Side-chain swaps in a minibinder against a deazaflavin-dependent oxidoreductase

The target was a nitroreductase family deazaflavin-dependent oxidoreductase from Actinomycetes.

Target sequence: MPLPQSAAALPKLLNPVLRPLARYVPPLAVIHHRGRSTGTAYDSPVQAFKTAEGIVVGLAYSNNPNWARNVIAGGGELTRLGKTYTITHPRLRSNEAAELLPAPVALMMRRLGITEFFQCELGTRV

Starting minibinder: MLTEKDREAIKKLINAYKNMLAYGEDLSKIQRKIFKEVVKLLEKANRNGYITKEDAKKFKELYELAKKEGIGEVLAQAFKIIKKYA

Modelled complex:
């Protein structure tokens, strides 16, 4: 089987060629968040799909990653297409969020066994 | 002539630029054309295992146009690879 296909699930292992592109080339995006205890700022690359009901991110390696917990607890920002926005209404969703994705993407998520999602909306541009 | 590392990087860049065409809202017609032409050149290089001096020159011209059109940073990683073989 091929290696995992989601660069967003491996932020420290994101290919050095693609890492500079995360801010610019969808579905790559960067989530800016702070640790709940330390307040330390982090940037986490993700694959974020814009849908009719906001931004949907598949959770490939953990169904509750630290970046999602940080954003839900304390807010955060998302950068995509070179623009940074505040995150509003951050939440975890189960497999029904896949219905918001384009059919080829939803099929890919199913083939990768991805059944848990993070969803949010984009707020004011920073 | 392309190293295995650079061929693998080019495959990843092709996918990224195709994703820009598929998922990049608000791209201008010129920006879309730049991405289409870049993908075409990268796919040719990857098929052949080398890039010609002529195609490297075409890529540089597309890169300069991309900078003018506000998407130069998106192509910079591809140009970094291509200029090694120019």
């Amino acid at each position: 089987m091929p290696l995992p296909q989601s660069a967003a699930a491996l932020p420290k292992l994101l290919n050095p060629v693609l890492r500079p592109l995360a801010r610019y080339v969808p579905p790559l995006a960067v989530i800016h968040h702070r640790g709940r205890s330390t307040g330390t700022a982090y940037d986490s690359p993700v694959q974020a799909f814009k849908t009719a009901e906001g931004i949907v991110v598949g959770l490939a390696y953990s169904n509750n990653p630290n970046w999602a917990r940080n954003v839900i607890a304390g807010g955060g920002e998302l950068t995509r297409l070179g623009k940074t926005y505040t995150i509003t209404h951050p939440r975890l969703r189960s497999n029904e969020a896949a219905e918001l994705l384009p059919a080829p993407v939803a099929l890919m998520m199913r083939r990768l066994g991805i059944t848990e999602f993070f969803q949010c909306e984009l707020g004011t541009r920073v | 002539m392309l190293t295995e590392k650079d061929r693998e990087a080019i495959k990843k860049l092709i996918n990224a630029y195709k994703n820009m065409l598929a998922y990049g809202e608000d791209l201008s017609k010129i920006q879309r054309k730049i991405f289409k032409e870049v993908v075409k050149l990268l796919e040719k290089a990857n098929r052949n295992g080398y890039i010609t001096k002529e195609d490297a020159k075409k890529f540089k011209e597309l890169y300069e146009l991309a900078k003018k059109e506000g998407i130069g940073e998106v192509l910079a990683q591809a140009f970094k690879i291509i200029k090694k073989y120019a």

All structures here were computer models, and the binding outcomes were predicted from them rather than measured.

The first mutant was A9I+V74E. The binder's Ala9, in helix 1, rested on target Val17, and its Val74, in helix 4, on target Tyr24. As a result of the swaps, much of the predicted affinity was lost. No reliable binding arrangement emerged, perhaps because isoleucine crowded its site or glutamate brought charge into nonpolar surroundings. The starting design remained the template, the best design so far and the base for further swaps.

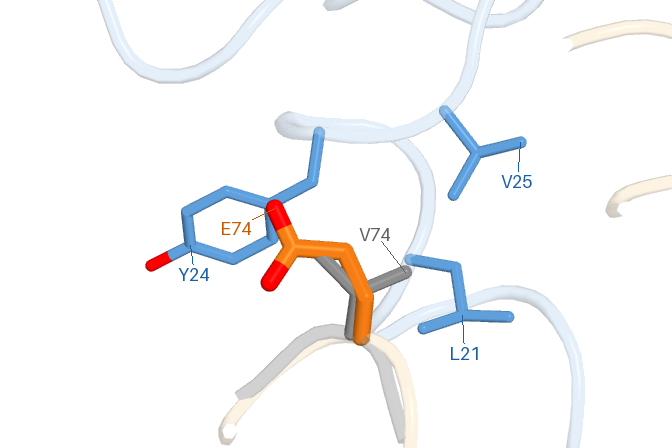
V74E overlaid on the template's pose, with the old side chain gray, the new one orange, and target Leu21, Tyr24 and Val25 blue. Each close-up shows one of several predicted models, with close polar atoms joined by dashes; the description keeps to bonds found in a majority of the models.

A16V+N19M changed helix 1, where the binder's Ala16 grazed target Leu18, Leu21 and Val25 and its Asn19 lay against target Pro27. Against the template, this mutant was predicted to be far worse. Its placement was uncertain, leaving no contacts to explain why, and both swaps were dropped.

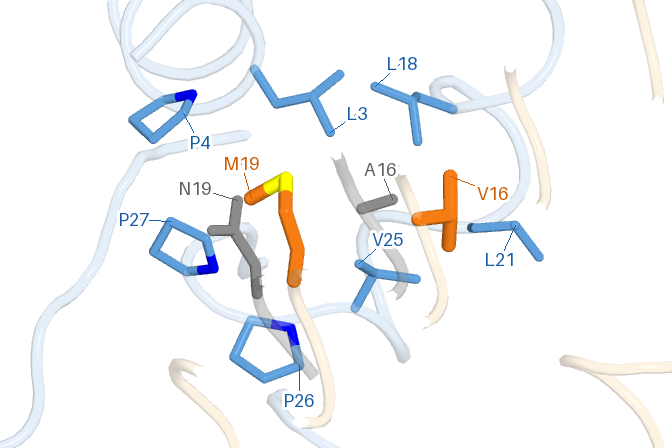
A16V and N19M near target Leu18, Leu21, Val25 and Pro27.

K12A+E73K replaced the binder's Lys12, which touched target Asn15 and Leu18, and its Glu73, which leaned on target Tyr24 and hydrogen-bonded to it. In this mutant, the modeled interaction was strengthened, and it became the template.

Both new residues kept those neighbors, though the hydrogen bond disappeared. Binder Gln77 picked up target Val17, while binder Tyr23 left target Phe49 and Val105. Alanine may have suited the greasy target Leu18 better than a long, charged lysine, but neither swap could be credited alone.

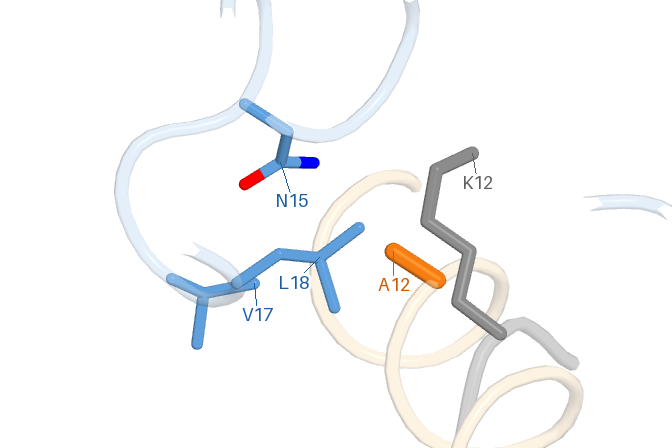
K12A beside target Asn15, Val17 and Leu18.

A9K+A22L enlarged two binder alanines, which touched target Val17 and Pro2, respectively. With these swaps, predicted affinity fell sharply, so the template stood. The model could not place the binder reliably. Position 9 may have had little spare room, although both larger residues tried there came with a second swap.

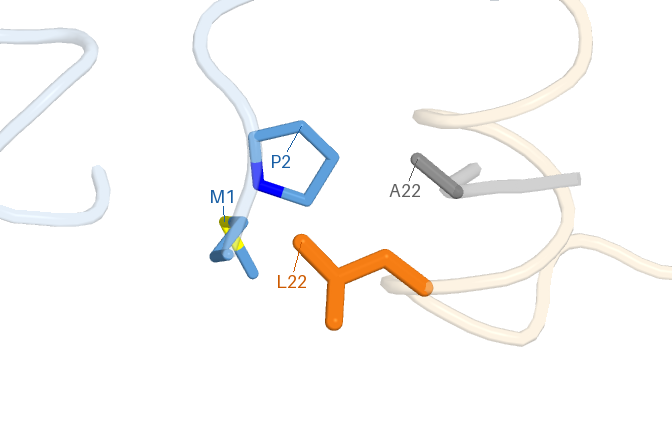
A22L overlaid on the template's pose, next to target Met1 and Pro2.

In N15K+N19W+E25W, the first two swaps replaced binder asparagines touching target Gln5 and Pro27. The third removed a loop glutamate that formed salt bridges with target Lys50 and Arg80 and rested on target Leu81. The mutant was computed to be far worse than the template and was discarded. No convincing complex formed, possibly because it gave up a charge pairing while adding two bulky rings.

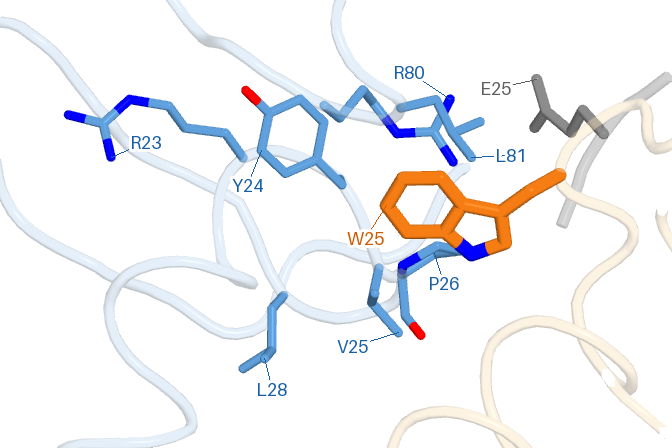
E25W overlaid on the template's pose, near target Pro26, Arg80 and Leu81.

Next came Y23I+Q77I. Binder Tyr23 contacted target Met1, Pro4 and Pro26 and hydrogen-bonded to the backbone of target Pro2, while binder Gln77 lay on target Val17 and Pro20. The predicted interaction was greatly weakened, and the template stayed. The binder had no dependable position. Isoleucine, shorter than either residue and lacking a polar tip, may have been unable to reach the same partners.

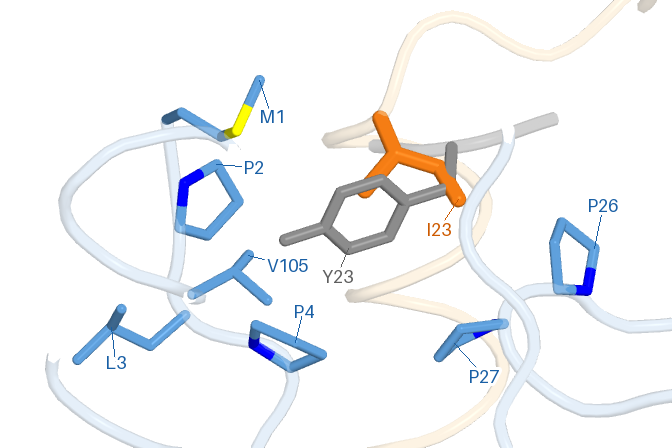
Y23I overlaid on the template's pose, among target Met1, Pro2, Pro4 and Pro26.

E8W+L13V+Y23H altered the same tyrosine, along with the binder's Glu8, which brushed target Asn15, and its Leu13, which sat on target Val17. The swaps cost a great deal of predicted affinity and were dropped. With no trustworthy model of the complex, lost packing from the smaller valine and histidine was only a possible cause.

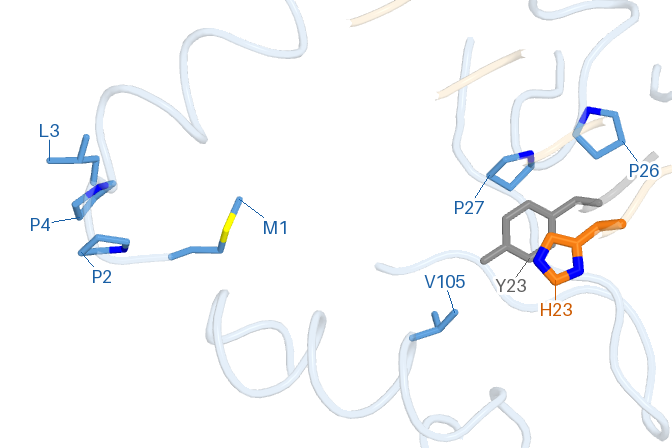
Y23H near target Met1, Pro2, Pro4 and Pro26.

V74A trimmed the helix 4 valine that pressed against target Tyr24. Compared with the template, it was predicted to be far better, and it was carried forward.

The alanine only skimmed target Leu21, Tyr24 and Val25, but contacts changed elsewhere. The binder's Leu13, Tyr17 and Tyr23 gained target Leu21, Val25 and Val105, respectively, while its Asn19, Met20 and Ala22 lost target Pro27, Leu81 and Pro2. The valine had probably acted as a wedge, and removing it let helix 1 settle differently on the hydrophobic surface.

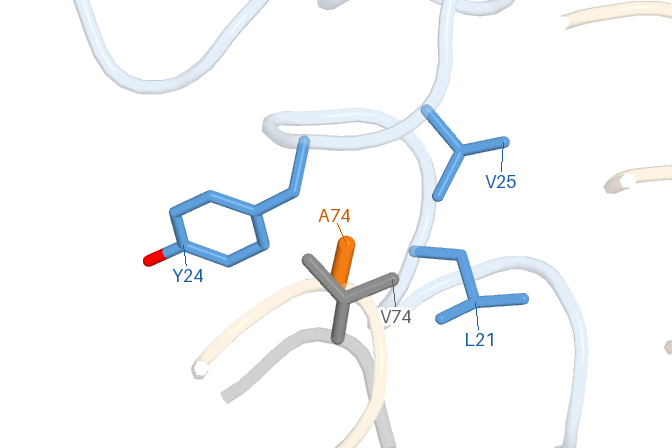
V74A facing target Leu21, Tyr24 and Val25.

A16L lengthened the binder alanine that scarcely reached target Leu18, Leu21 and Val25. In this mutant, the modeled interaction was weakened, so the template was kept. The leucine engaged all three residues plus target Leu28, and binder Leu27 met target Leu81, but binder Leu13 lost target Leu21. The added packing brought no benefit, and the contacts did not clearly explain why.

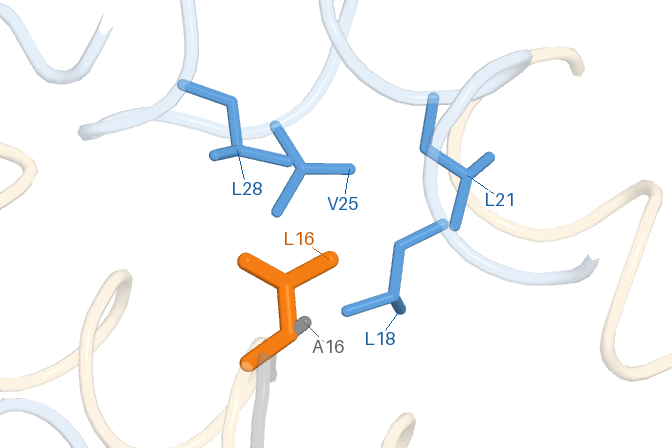
A16L among target Leu18, Leu21, Val25 and Leu28.

A12T+Y23K changed the binder's Ala12, on target Leu18, and its Tyr23, which now touched target Pro4, Pro102 and Val105 while keeping its backbone hydrogen bond. As a result, predicted affinity dropped steeply, and neither swap was kept. Threonine added target Val17, but lysine retained only target Val105. A flexible, charged chain was likely a poor substitute for a ring among prolines.

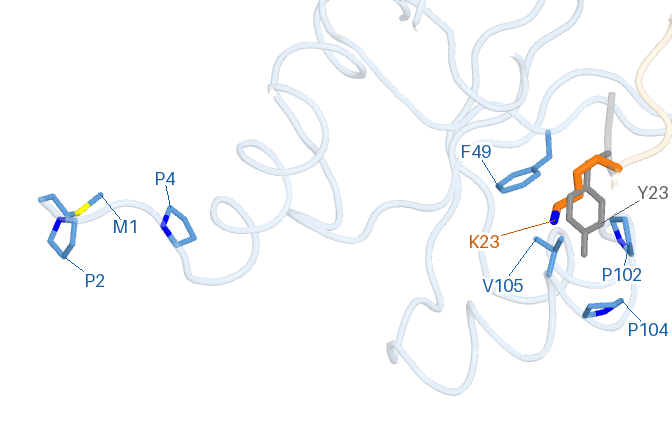
Y23K near target Pro2, Pro4, Pro102 and Val105.

N19M+K73Y+A74Y replaced the binder's Asn19, now against target Pro4, its Lys73, on target Tyr24, and its Ala74, at the edge of target Leu21, Tyr24 and Val25. The prediction put this mutant far below the template, which stayed. No clear binding mode was found. Tyrosine at 74 may have restored the crowding that alanine relieved, though the other swaps could also have mattered.

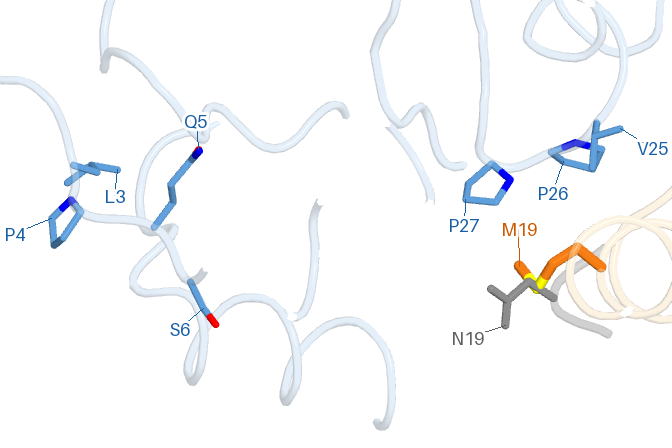
N19M near target Pro4, Gln5, Pro26 and Pro27.

M20F+Y23Q+D26T involved the binder's Met20, on target Val25 and Pro26, its Tyr23, among the target prolines, and its Asp26. In this template, that loop aspartate held the contacts seen earlier for binder Glu25: salt bridges to target Lys50 and Arg80 and packing against target Leu81. The predicted interaction was weakened, and the mutant was set aside.

The binder shifted. Phenylalanine added target Leu81, glutamine touched only target Pro27, and threonine found no lasting partner. Binder Glu25 reached target Pro26 and Arg80, perhaps making up part of the loss.

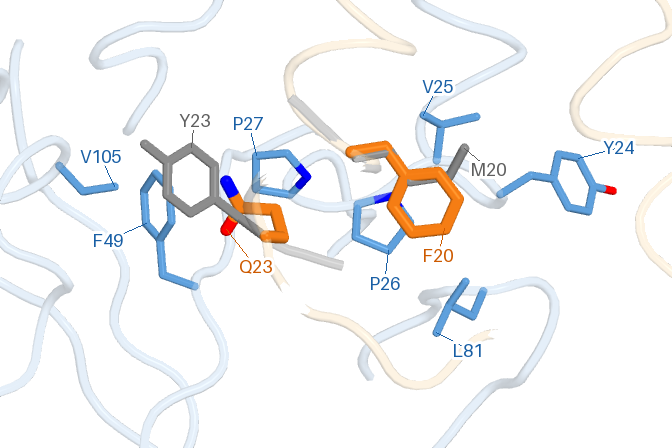
M20F and Y23Q with target Val25, Pro26, Pro27 and Leu81.

N19L+D26W put hydrophobic residues in place of the binder asparagine on target Pro4 and the aspartate bridging target Lys50 and Arg80. Much predicted affinity was lost, leaving the template unchanged. The complex could not be modeled with confidence, plausibly in part because tryptophan offered the two positive residues no countercharge.

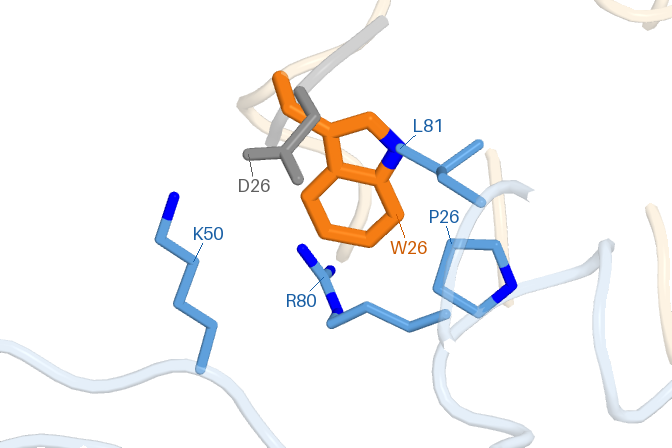
D26W overlaid on the template's pose, by target Lys50, Arg80 and Leu81.

D26Q exchanged that same salt-bridging aspartate for a neutral amide. Relative to the template, it was computed to be far worse and was rejected. Glutamine made no stable contact with the target, and a new bridge from binder Glu25 to target Arg80 did not compensate. This single swap suggested that position 26 needed a negative charge and that polarity alone was insufficient.

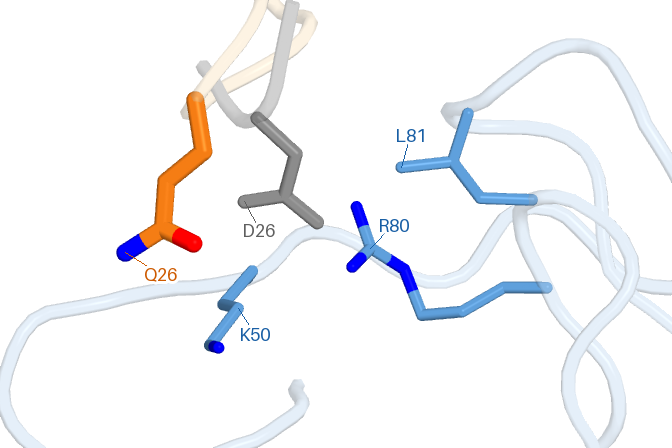
D26Q beside target Lys50, Arg80 and Leu81.

N15D+Y17F changed the binder's Asn15, against target Gln5, and its Tyr17, against target Val25. Here the modeled interaction was weakened, and the template held. Aspartate formed a salt bridge with target Lys12, and phenylalanine stayed on target Val25, so the contacts did not account for the decline.

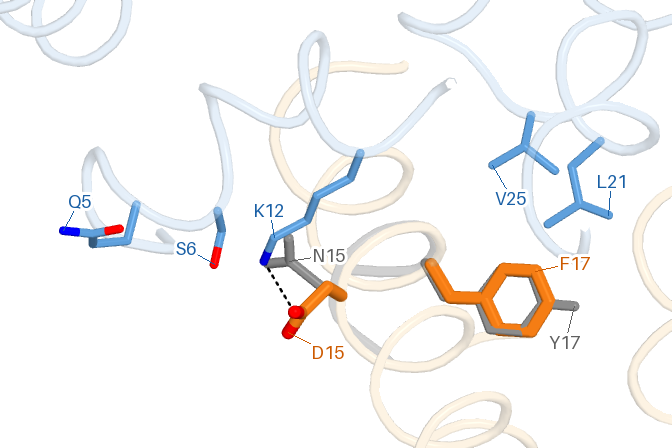
N15D and Y17F with target Gln5, Lys12 and Val25.

Y23R+D26P+L27V replaced the binder's tyrosine among the target prolines, its bridging aspartate, and its Leu27, which just reached target Leu81. Together the swaps caused a large loss of predicted affinity and were discarded. The binder's position was unresolved, probably reflecting the removal of both an aromatic contact and a charge pairing.

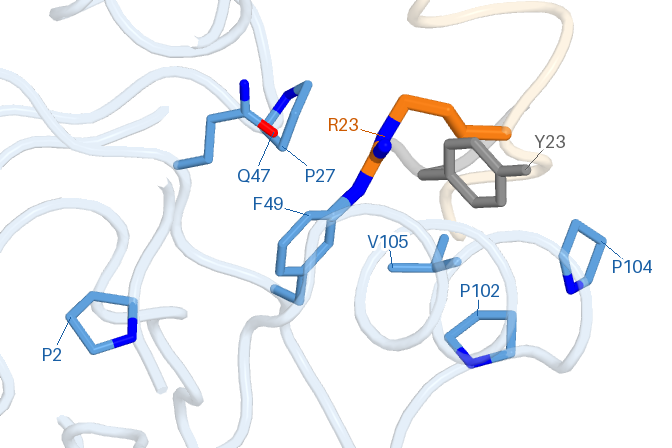
Y23R near target Pro2, Pro102, Pro104 and Val105.

N19Q+Y23G lengthened the binder amide on target Pro4 and removed the ring touching target Pro4, Pro102 and Val105. The mutant was predicted to be worse than the template and was not kept. Glutamine met target Pro27, glycine had no persistent contact, and target Arg80 traded binder Asp26 for binder Glu25, which also touched target Pro26. Losing the ring's packing was a likely contributor.

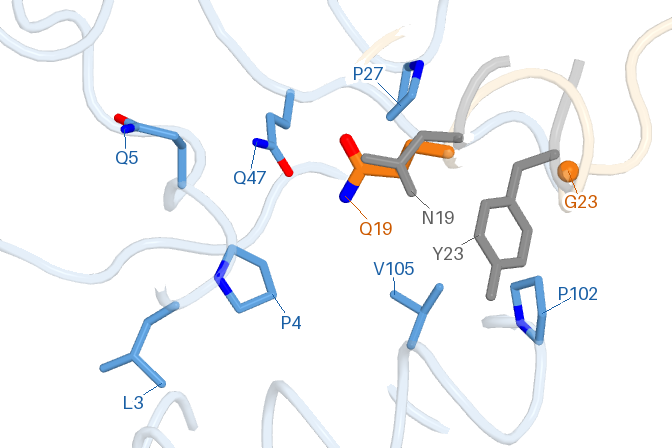
N19Q and Y23G with target Pro4, Pro27, Pro102 and Val105.

A16L+G24D changed two small binder residues with only glancing contacts: Ala16, near target Leu18, Leu21 and Val25, and the loop's Gly24, near target Pro26. In this mutant, the predicted interaction was strengthened, and it became the template.

Leucine made the same contacts as before, and binder Leu13 again lost target Leu21. The new aspartate lay on target Pro26 and formed a salt bridge with target Arg80, while binder Tyr23 and Asp26 gained packing on target Pro104 and Lys50, respectively. Since A16L alone had hurt the same template, G24D made the difference, probably by bringing another acid to the positive patch.

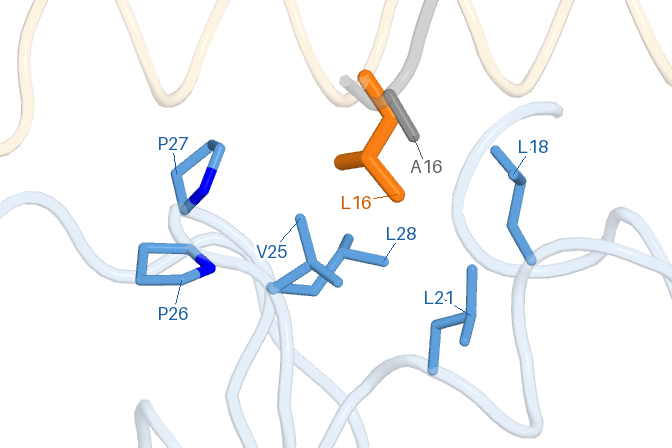
A16L with target Leu18, Leu21, Val25, Pro26 and Leu28.

N15I+M20A+A76M replaced the binder's Asn15, which now grazed target Lys12, its Met20, on target Val25 and Pro26, and its Ala76, in helix 4, which had no regular target partner. As a result of these swaps, predicted affinity was gained, and all three were kept.

Isoleucine nestled against target Ala9, Leu10 and Pro11, and the new methionine covered target Pro20, Leu21 and Tyr24. Binder Ala20 retained only target Pro26, and binder Leu27 gained target Leu81. The two new hydrophobic patches may have outweighed the contact given up, though no swap was tested alone.

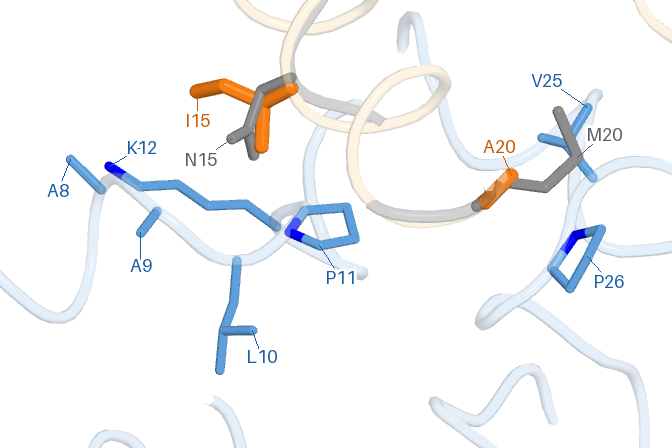
N15I and M20A with target Ala9, Leu10, Pro11, Val25 and Pro26.

That mutant was the best design overall. It carried K12A+N15I+A16L+M20A+G24D+E73K+V74A+A76M, had a confidently modeled interface, and was predicted to bind far better than the start.

Final sequence: MLTEKDREAIKALIILYKNALAYDEDLSKIQRKIFKEVVKLLEKANRNGYITKEDAKKFKELYELAKKEGIGKALMQAFKIIKKYA

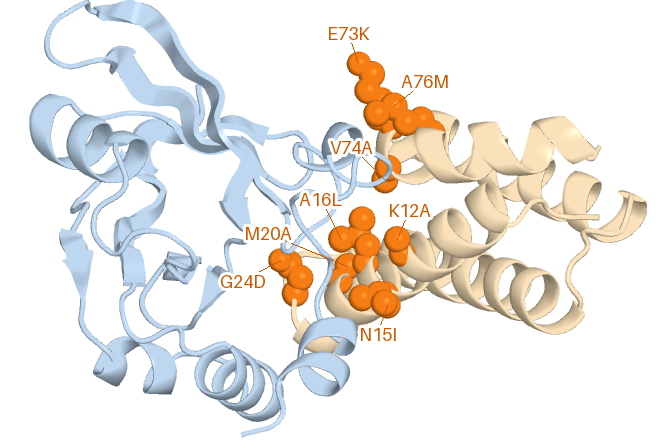
The final complex, with the target pale blue, the binder pale orange, and side chains that differ from the start as orange spheres.

The predictions favored a largely nonpolar binder face over the target's stretch from Ala9 to Leu28. The binder's Leu13, Ile15, Leu16, Tyr17 and Met76 supplied much of it, with its Phe35 on target Val25, its Lys73 on target Tyr24, and its Asn19 and Gln77 hydrogen-bonding to the target backbone. Small residues belonged among these, most clearly alanine at binder position 74 and more tentatively at 9, 12 and 20.

They also favored aspartates at binder positions 24 and 26, facing the target's Lys50 and Arg80 patch, and tyrosine at 23, against target Pro102 and Val105. The changes to avoid were removing the acid at 26 and adding bulk at 74. Every mutant that replaced binder Asn19 or Tyr23 also fared worse, though always alongside other swaps. Extra contact was not enough in itself: leucine at 16 was part of a predicted gain only when the loop's new acid came with it.